Reshaping an antibody against a Nocardia ANTAR domain-containing protein

The starting design is an antibody Fv: VH: QVQLQESGPGLVKPSETLSLTCSVSGGSVSGHDLTWIRQPPGKGLEWVGYILIDGDIYYNPSLKSRITISVAPSKNHFSLELTSMTAADTAVYYCARITDEDDELYEYWGQGTLVTVSS VL: DIVMTQSPVSLPVTPGEPASISCNSSQSLQKDRRIALLDWYLQKPGQSPKLMIYLFSDRVFGVPDRFSGSGSGTDFTLKISRVEAEDVGVYYCMQMLHGLATFGPGTRVDIK

Its target is an ANTAR domain-containing protein from Nocardia, possibly just one domain of it: MTIYANSRSMTSSVTVEWAWRAARSEPAWRLSWLPHHLTREQARAGMELAELLGRTDSVADNQEQARADALAGALGLTVQAALSVLHQRMYDRHPRD

Folding the sequences together gives this model.
């Protein structure tokens, strides 16, 4: 188990990306790597996708590719678009003052 | 109105197993975070464990080998079992449910039940 | 393991005056500039605890706006702008990073 979720937030042991409940009305959730409010289910999908795509490797088999496609689709994204956003965030990640 | 109530024995002998049940009325156990917290007399709060909205279960590492937390959706209950009880386990035990209802974040707690471990 | 500390241990207050409670964590709870994974609970005498503030600064519905949370990194503060008699009790901070919940030791707020 790598995603730790509750009614207020989602965190991960393998990615720095996270989600939180930001609004009182649905869609109420935010995800650290996307700019708009999401449903809880979409936020979970975004967390799972960030874990899956956090590697620099391509998706290794048909089952992983199908899962990536489903997760990205739940967010209204292609896998390639999600990968581009996540890789840029990994490249830019540095301690800040 | 959502209400939670703990039930179970108030007295447990050393080395025996504590079994507590949290009954939920006015709402459901399904689709919510469900938690157990305890408070030794005169001391602070200690997390015991919880079942998250997605079904995952987490236990306090200091208690992990002795805890089982479960949910019975058909009875609208969730439960705690804590094995090998000692005097250090004497505490008030609370159950709680955290939910998003009507676009608001709510946390509902039981009244707590005192469990005393003595011979 | 994340260690939580609070100060003061006991805080006698005069009604109508402000009060401030500090919480410190052994690791950063900060996820970004405006969000940290820290909650505040109040346990009034003879009652079960209740959540007051989550994500360090967000008030739970029904919590009066005289309560505010602030802080960053490892240092967090709960403030009561004008203490009322109903605010007495023990205040706990709590972290839930990676699902591992830890409460602070508590700060007792009493009327002088």
């Amino acid at each position: 188990m790598t995603i730790y979720a509750n009614s207020r937030s989602m965190t991960s042991s393998v990615t720095v990306e996270w989600a939180w409940r930001a609004a009182r009305s649905e869609p109420a959730w935010r995800l650290s790597w996307l700019p708009h409010h999401l449903t809880r289910e979409q936020a979970r999908a975004g967390m799972e996708l960030a874990e899956l795509l956090g590697r620099t490797d391509s998706v290794a088999d048909n089952q992983e590719q199908a899962r990536a496609d489903a997760l990205a689709g739940a967010l209204g994204l292609t896998v390639q678009a999600a990968l581009s956003v996540l890789h840029q965030r990994m490249y830019d990640r540095h301690p800040r003052d | 109105q959502v209400q939670l109530q703990e039930s179970g024995p108030g007295l447990v002998k050393p080395s025996e197993t504590l079994s507590l049940t949290c009954s939920v009325s006015g709402g459901s156990v399904s689709g919510h975070d469900l938690t157990w917290i305890r408070q030794p007399p005169g001391k602070g709060l200690e997390w015991v464990g919880y079942i998250l909205i997605d079904g995952d279960i987490y236990y306090n590492p200091s208690l992990k080998s002795r805890i089982t937390i479960s949910v019975a959706p058909s009875k609208n209950h969730f439960s705690l079992e804590l094995t090998s009880m000692t005097a250090a386990d004497t505490a008030v035990y609370y159950c709680a449910r955290i939910t998003d209802e009507d676009d608001e974040l709510y946390e509902y707690w039981g009244q707590g039940t005192l469990v005393t471990v003595s011979s | 393991d994340i260690v939580m500390t609070q100060s003061p241990v006991s805080l006698p207050v005069t009604p109508g005056e402000p009060a401030s409670i500090s919480c410190n964590s052994s690791q950063s709870l900060q996820k970004d500039r405006r969000i940290a994974l820290l909650d505040w609970y109040l346990q009034k005498p003879g009652q079960s605890p209740k959540l007051m503030i989550y994500l360090f600064s967000d008030r739970v519905f029904g919590v009066p706006d005289r309560f505010s949370g602030s802080g960053s990194g490892t240092d967090f503060t709960l403030k009561i702008s004008r203490v009322e008699a109903e605010d007495v009790g023990v205040y706990y901070c709590m972290q839930m990073l990676h699902g591992l919940a830890t409460f602070g030791p508590g700060t007792r707020v009493d009327i002088k």

Numbering runs sequentially along each chain, and residues marked VH or VL belong to the antibody. VH CDR-H2 lies along the target's N-terminal strand, VL CDR-L1 covers target W18 and W20, and acidic residues from both chains meet target R8, R21, R24 and R44. Every structure and verdict here comes from computation, with no affinity measured. Each step is applied to the running best, initially the starting design, and compared with it.

Step 1. VH D33 hydrogen-bonds to the backbone of target S7, and VH L52 rests on target A5 and N6. VL Y54 grazes target R8, and VL L55 lies against target W20. Does VH D33->E + VH L52->R + VL Y54->P + VL L55->R improve recognition?

Result: No, predicted recognition worsens, and the complex cannot be modelled with confidence. The added arginines may be unwelcome on an arginine-rich surface, and proline could distort the framework, but these effects cannot be separated.

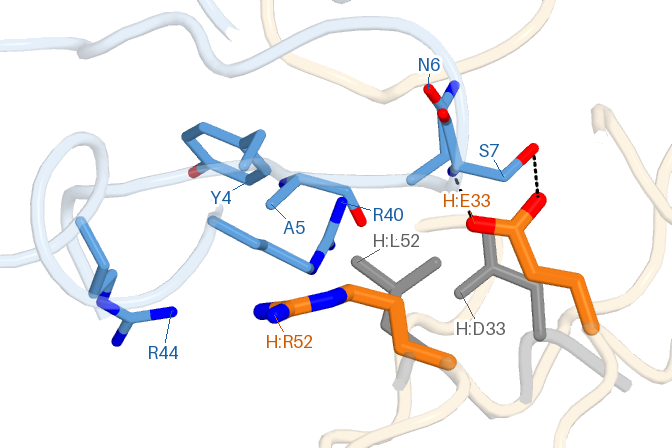
VH L52->R and VH D33->E near target A5, N6 and S7, with old side chains gray, new ones orange and target residues blue. These views use one predicted model apiece and draw its polar contacts as dashes; the discussion ignores those that don't recur across predictions.

Step 2. VH D56 brushes target M1 and R44, and VL D32 brushes target W18. VL D39 forms a salt bridge with target R8, and VL L55 contacts target W20. The claim is that VH D56->E + VL D32->N + VL D39->T + VL L55->N would impair recognition. True?

Result: True, recognition is predicted to suffer, and no reliable pose emerges. Removing the charge that pairs with target R8 is one plausible cause.

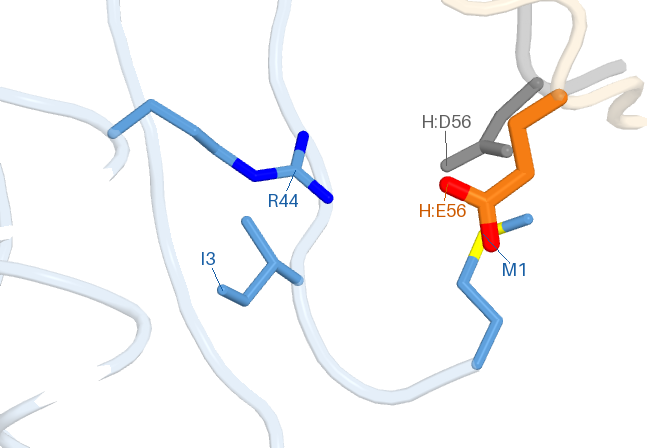
VH D56->E, laid onto the earlier design's pose, near target M1, I3 and R44.

Step 3. VL D32, in CDR-L1, only skims target W18. How would you summarise the effect of VL D32->W on binding?

Result: Reduced binding is predicted, with no dependable placement. A lightly contacting position need not be free space: the bulky indole may not fit, or the loop may need the aspartate.

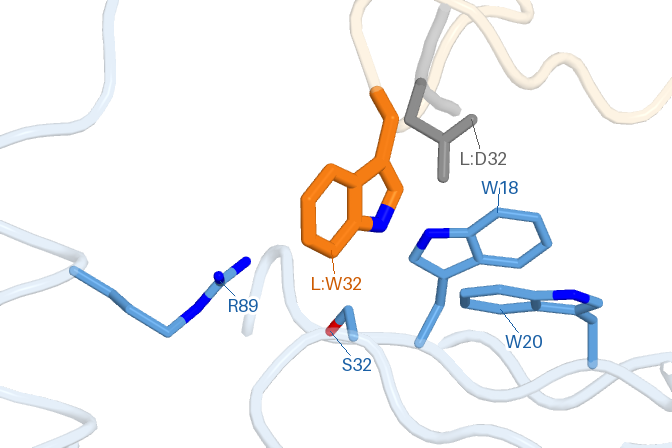
VL D32->W near target W18 and W20.

Step 4. VH L52, in CDR-H2, leans on target A5 and N6. Suppose VH L52->N were introduced. What would happen to binding?

Result: It would likely improve, and this becomes the running best. VH N52 hydrogen-bonds to the backbone of target A5, suggesting that a small amide suits this strand's polar edge better than leucine does. The pose shifts: VH D103, VL K31 and VL H98 gain hydrogen bonds to the backbone of target R24, V16 and S12 respectively, while VH D54 loses its salt bridge to target R44.

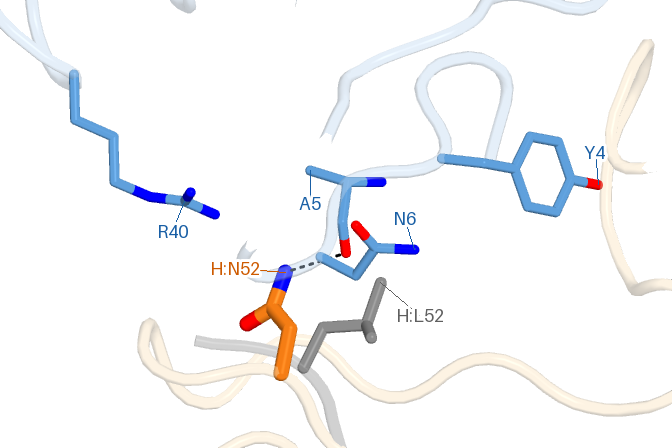
VH L52->N beside target Y4, A5 and N6.

Step 5. In CDR-L3, VL L97 grazes target T11, and VL H98 bonds to the backbone of target S12. Does VL L97->S + VL H98->N improve recognition?

Result: No, predicted recognition is about the same, so neither is kept. Both new residues touch the target only lightly. The backbone bonds gained in step 4 by VH D103, VL K31 and VL H98 disappear while VH Y50 meets target N6, so those bonds may be dispensable.

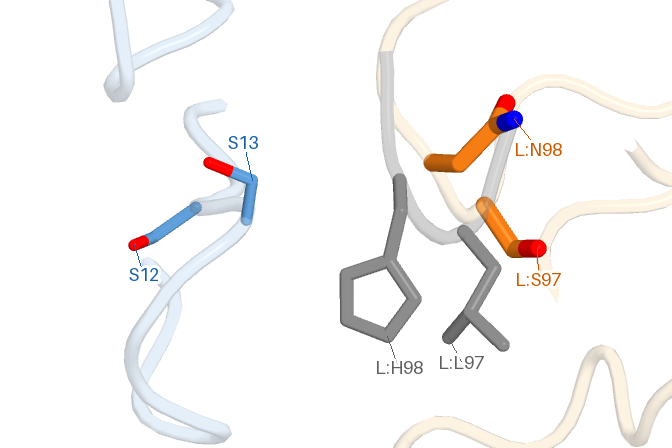
VL H98->N and VL L97->S near target S12 and S13.

Step 6. VH D100 makes a salt bridge with target R21. VL K31 lies on target W18 and bonds to the backbone of target V16. Is it true that VH D100->Y + VL K31->Y would impair recognition?

Result: Not true; modelled recognition holds steady, and the running best stays. VH Y100 lies against target S7 and R21, VL Y31 covers target V16 and W18, and VH E104 pairs with target R24. These contacts may offset the polar ones lost.

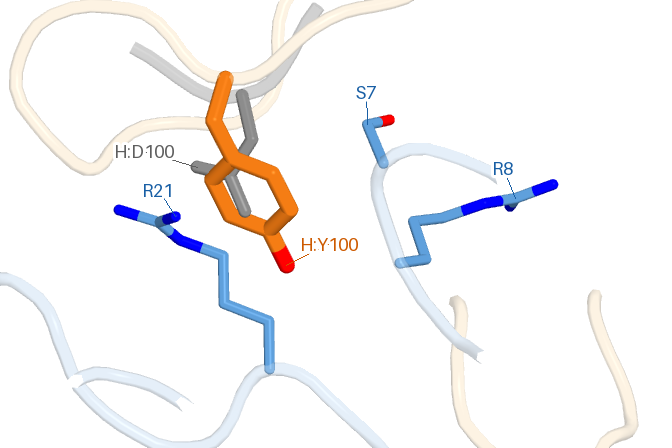
VH D100->Y near target S7, R8 and R21.

Step 7. VH L105, in CDR-H3, sits against target R8, and VL L37 brushes target T11 and W18. What is the binding consequence of VH L105->V + VL L37->R?

Result: Weaker predicted binding, with the docking left uncertain. Valine may fall short of target R8, or the long, charged arginine may crowd the surface near target W18.

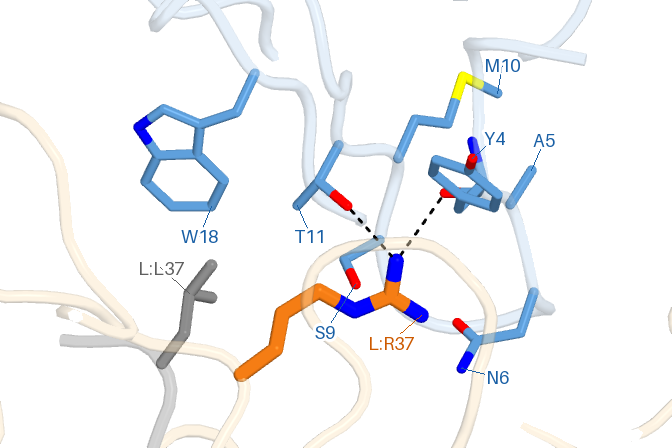
VL L37->R near target S9, T11 and W18.

Step 8. VH Y58 covers target M1 and Y4 and hydrogen-bonds to the backbone of target I3 and A5. VL I35 rests on target W18 and W20. Suppose VH Y58->I + VL I35->L were made. How would binding respond?

Result: Probably with little change, and the pair is set aside. Both new side chains keep the nonpolar contacts. The tyrosine's hydrogen bonds go, while VH D54 regains target R44, so hydrophobic cover may be what matters most at VH position 58.

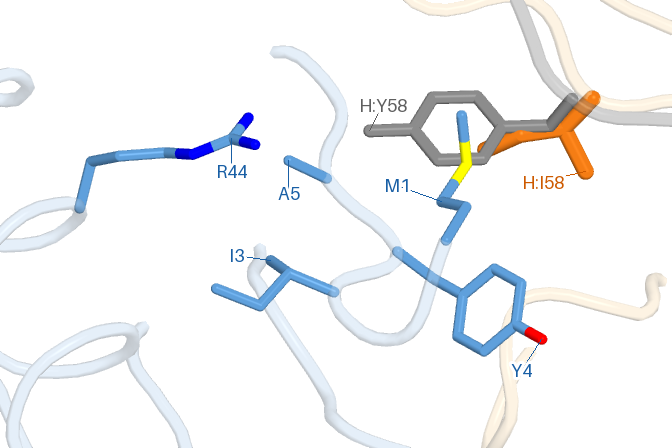
VH Y58->I near target M1, I3, Y4 and A5.

Step 9. VH L105 lies against target R8. Does VH L105->I improve recognition?

Result: No, predicted recognition is essentially unaffected, and leucine stays. Isoleucine keeps the contact, presumably because it is similar in size and equally nonpolar. Elsewhere, VL I35 slips off target W20 and VH D103 loses its backbone bond to target R24.

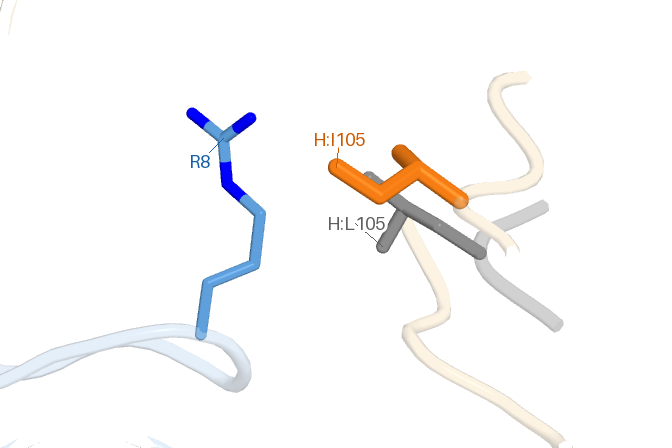
VH L105->I beside target R8.

Step 10. VH I57 skims target M1, and VL L55 now has no consistent contact with the target. VH I57->V + VL L55->I would impair recognition: true or false?

Result: False; computed recognition stays level, and neither is adopted. Neither new residue engages the target consistently, as might be expected of conservative replacements at the margin.

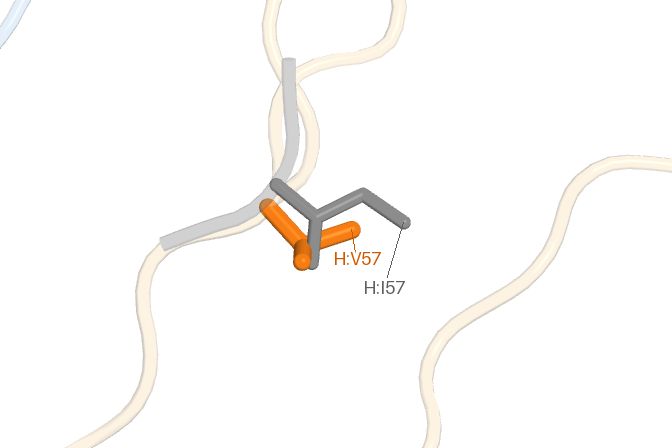
VH I57->V, with no target residue close enough to draw.

Step 11. VH I53 contacts target R40, and VH Y58 covers target M1 and Y4 while bonding to the strand's backbone. VH D103 holds target R24 by a salt bridge and a backbone bond, and VL Y54 grazes target R8. How would you sum up VH I53->V + VH Y58->D + VH D103->H + VL Y54->R?

Result: Reduced binding is predicted. VH V53 keeps its contact and VL R54 reaches target A22 and A23, but VH D58 retains only target Y4, and VH H103 loses the hold on target R24. Since isoleucine was tolerated at VH position 58, putting a charge on that hydrophobic patch is one suspect.

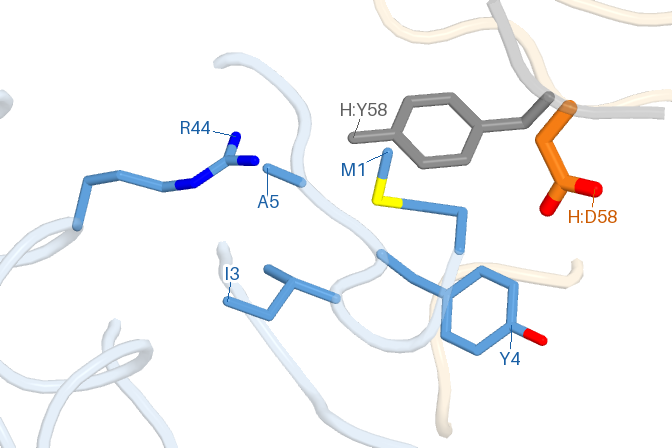
VH Y58->D near target M1, I3, Y4 and A5.

Step 12. VH D33 hydrogen-bonds to target S7, while VH D56, VH D100 and VH D103 pair with target R44, R21 and R24 respectively. Suppose VH D33->T + VH D56->E + VH D100->E + VH D103->W were introduced. What would binding do?

Result: It would probably weaken, and no trustworthy pose is found. Losing the short aspartate at target S7, or fitting a tryptophan into CDR-H3, could be responsible.

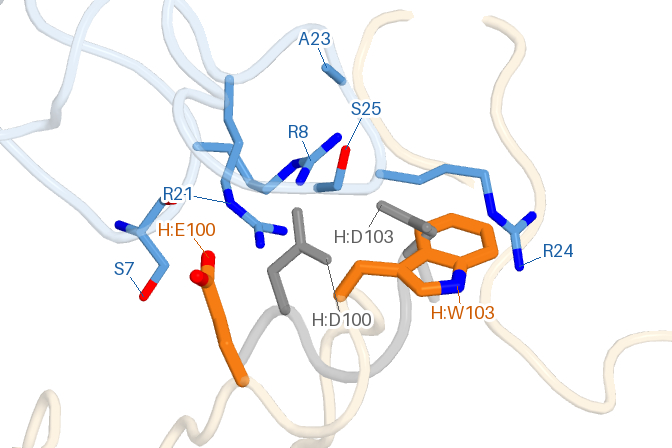
VH D103->W and VH D100->E near target R21 and R24.

Step 13. VH I98, in CDR-H3, only brushes target S7, and VL I35 sits on target W18 and W20. Does VH I98->D + VL I35->V improve recognition?

Result: Yes, predicted recognition improves greatly, giving a new running best. VH D98 settles against target S7, and VL V35 keeps both tryptophans. As the pose shifts, VH Y50 meets target N6, VH D54 pairs with target R44, and the VH E101 backbone bonds to target R21. VH D33 and VH D100 lose some contact. Aspartate may suit the polar, positive surroundings of target S7 and R8, and valine may allow closer seating, but neither is tested alone.

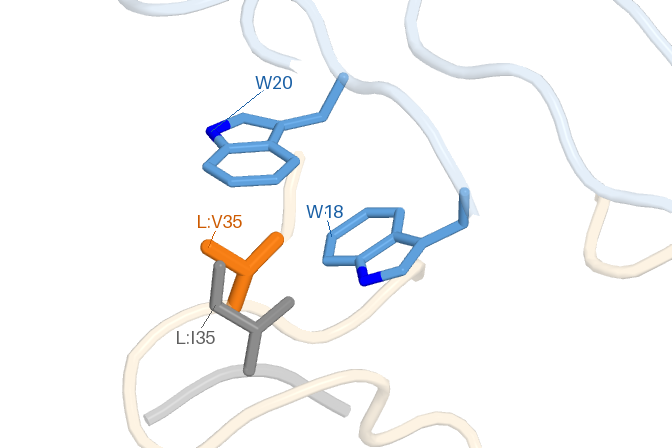
VL I35->V against target W18 and W20.

Step 14. VH Y58 still covers target M1 and Y4 and bonds to the strand, and the VH D103 backbone bonds to target R21. VL F56 makes no regular contact, while VL H98 touches target Y4 and hydrogen-bonds to target T11. The claim is that VH Y58->F + VH D103->G + VL F56->M + VL H98->N would impair recognition. True?

Result: Not true; predicted recognition improves, and all four enter the running best. VH F58 and VL N98 keep the packing without the hydrogen bonds, VH G103 preserves the backbone bond, and VL M56 makes no lasting contact. VH L105 gains target S7, while VH E101 and VL L37 lose contacts. Glycine might let CDR-H3 relax, but the contacts do not clearly explain the gain.

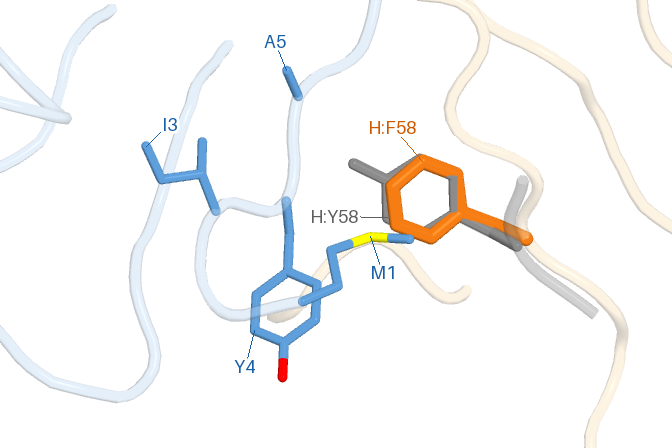
VH Y58->F near target M1, I3, Y4 and A5.

Step 15. VH D102 has no persistent contact, and VL K31 lies along target W18. What does VH D102->N + VL K31->L mean for binding?

Result: Reduced binding in the prediction. VL L31 keeps target W18, and VH N102 remains unengaged. VH E104 loses its salt bridge to target R24, which may matter, although VH D98 gains one to target R8. The cause is unclear.

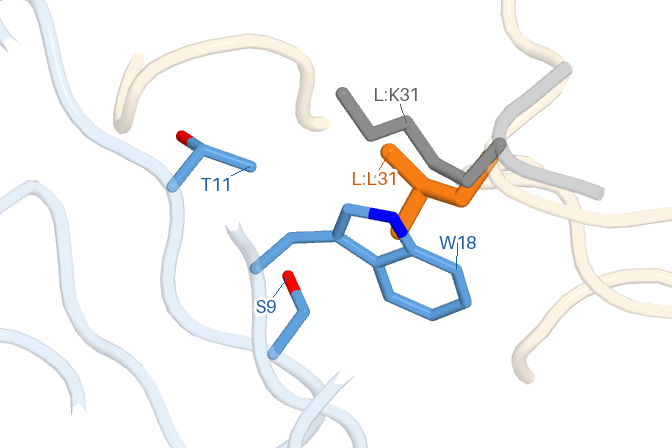
VL K31->L near target S9, T11 and W18.

Step 16. The VH G103 backbone bonds to target R21. VL K31 touches target W18, VL V35 touches target W18 and W20, and VL M96 rests on target N6. Suppose VH G103->D + VL K31->L + VL V35->I + VL M96->N were made. What would happen to binding?

Result: It would probably weaken sharply. The tryptophan contacts survive, but the bond to target R21 goes and VL N96 only skims target N6, R8 and S9. VH L105 leaves target S7, and VL L55 leaves target R8. Undoing two earlier replacements and removing methionine's nonpolar bulk may each contribute.

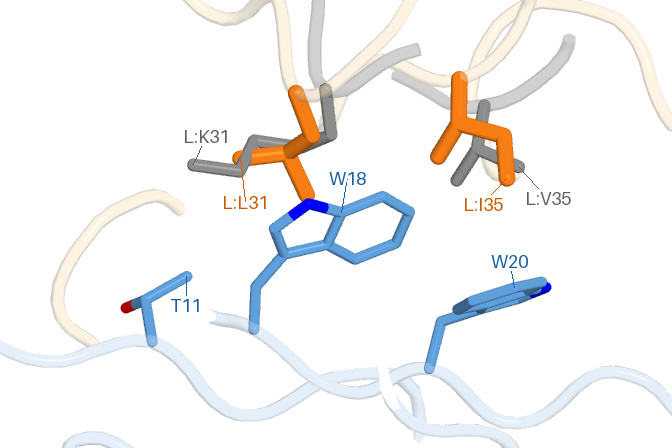
VL V35->I and VL K31->L near target T11, W18 and W20.

Step 17. In CDR-H3, neither VH D100 nor VH D102 now contacts the target consistently. Does VH D100->E + VH D102->N improve recognition?

Result: No, predicted recognition hardly moves, and the running best stands. The longer VH E100 reaches target R21 for a salt bridge but also approaches the like-charged target E26, which may cancel the benefit. VH N102 just grazes target R24.

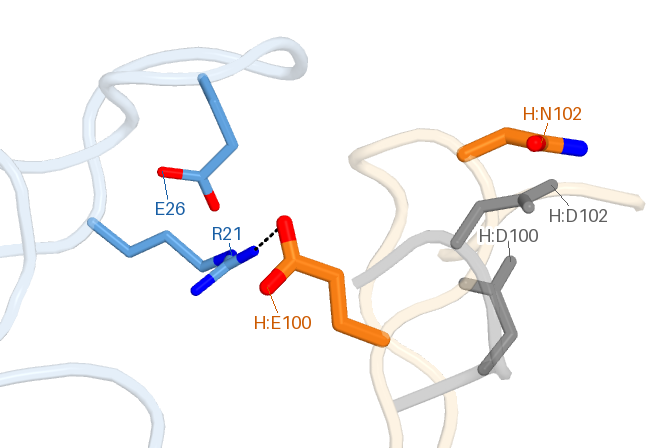
VH D100->E and VH D102->N near target R21 and E26.

Step 18. VH I53 lies against target R40, and VL K31 against target W18. Would it be true to say that VH I53->Q + VL K31->L impairs recognition?

Result: Not true; predicted recognition stays steady, and neither is kept. VH Q53 retains target R40, and VL L31 touches target T11 and W18, though VL V35 loses that tryptophan. Each replacement from step 15 has now appeared in a neutral pair, so neither looks harmful in every setting.

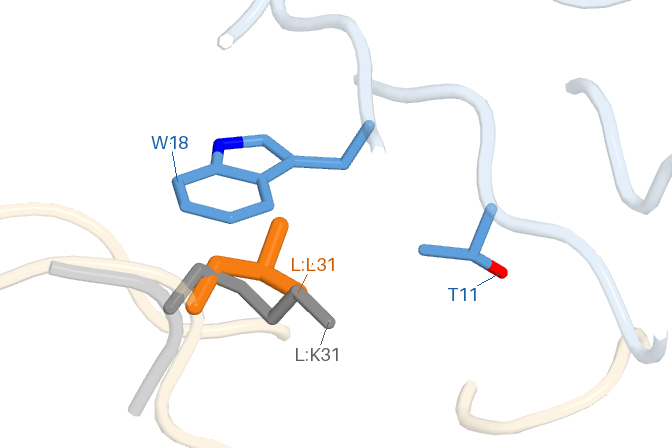
VL K31->L beside target T11 and W18.

The overall best is the design from step 14: VH: QVQLQESGPGLVKPSETLSLTCSVSGGSVSGHDLTWIRQPPGKGLEWVGYINIDGDIFYNPSLKSRITISVAPSKNHFSLELTSMTAADTAVYYCARDTDEDGELYEYWGQGTLVTVSS VL: DIVMTQSPVSLPVTPGEPASISCNSSQSLQKDRRVALLDWYLQKPGQSPKLMIYLMSDRVFGVPDRFSGSGSGTDFTLKISRVEAEDVGVYYCMQMLNGLATFGPGTRVDIK

It carries VH L52->N + VH Y58->F + VH I98->D + VH D103->G + VL I35->V + VL F56->M + VL H98->N. It is predicted to bind far better than the start, with a confidently modelled interface.

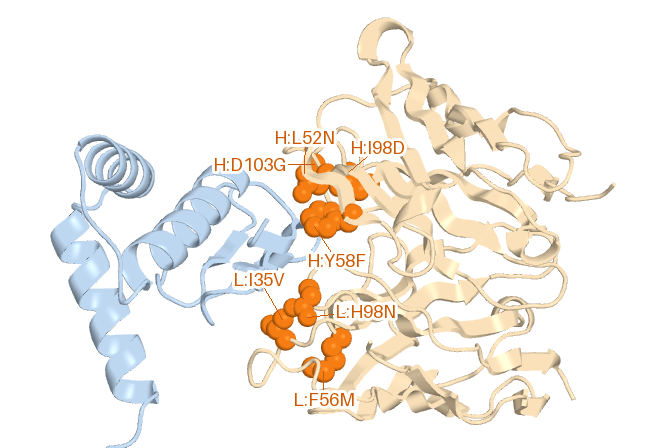
The whole final complex, with the target pale blue, the binder pale orange and side chains that differ from the start as orange spheres.

What does this target want from a binder? The predictions favor polar partners along its N-terminal stretch: VH N52 and VH Y50 for the backbone of target A5, and VH D33 and VH D98 at target S7. Only the asparagine's benefit is shown in isolation. They also favor acids facing the arginines, with VL D39 and VH E107 at target R8, VH E104 at target R24, VH D54 at target R40 and R44, and VH D56 at target R44.

Nonpolar contacts complete the modelled interface: VH F58 over target M1 and Y4, a compact VL V35 on target W18 and W20, VL M96 on target N6, and leucine or isoleucine at VH position 105 against target R8. Flexible VH G103 meets target R21 through its backbone.

The predictions argue against tryptophan at VL position 32. More tentatively, since these changes come in groups, they disfavor added arginines, a charge at VH position 58, and replacing VH D33, VL D39 or VL M96.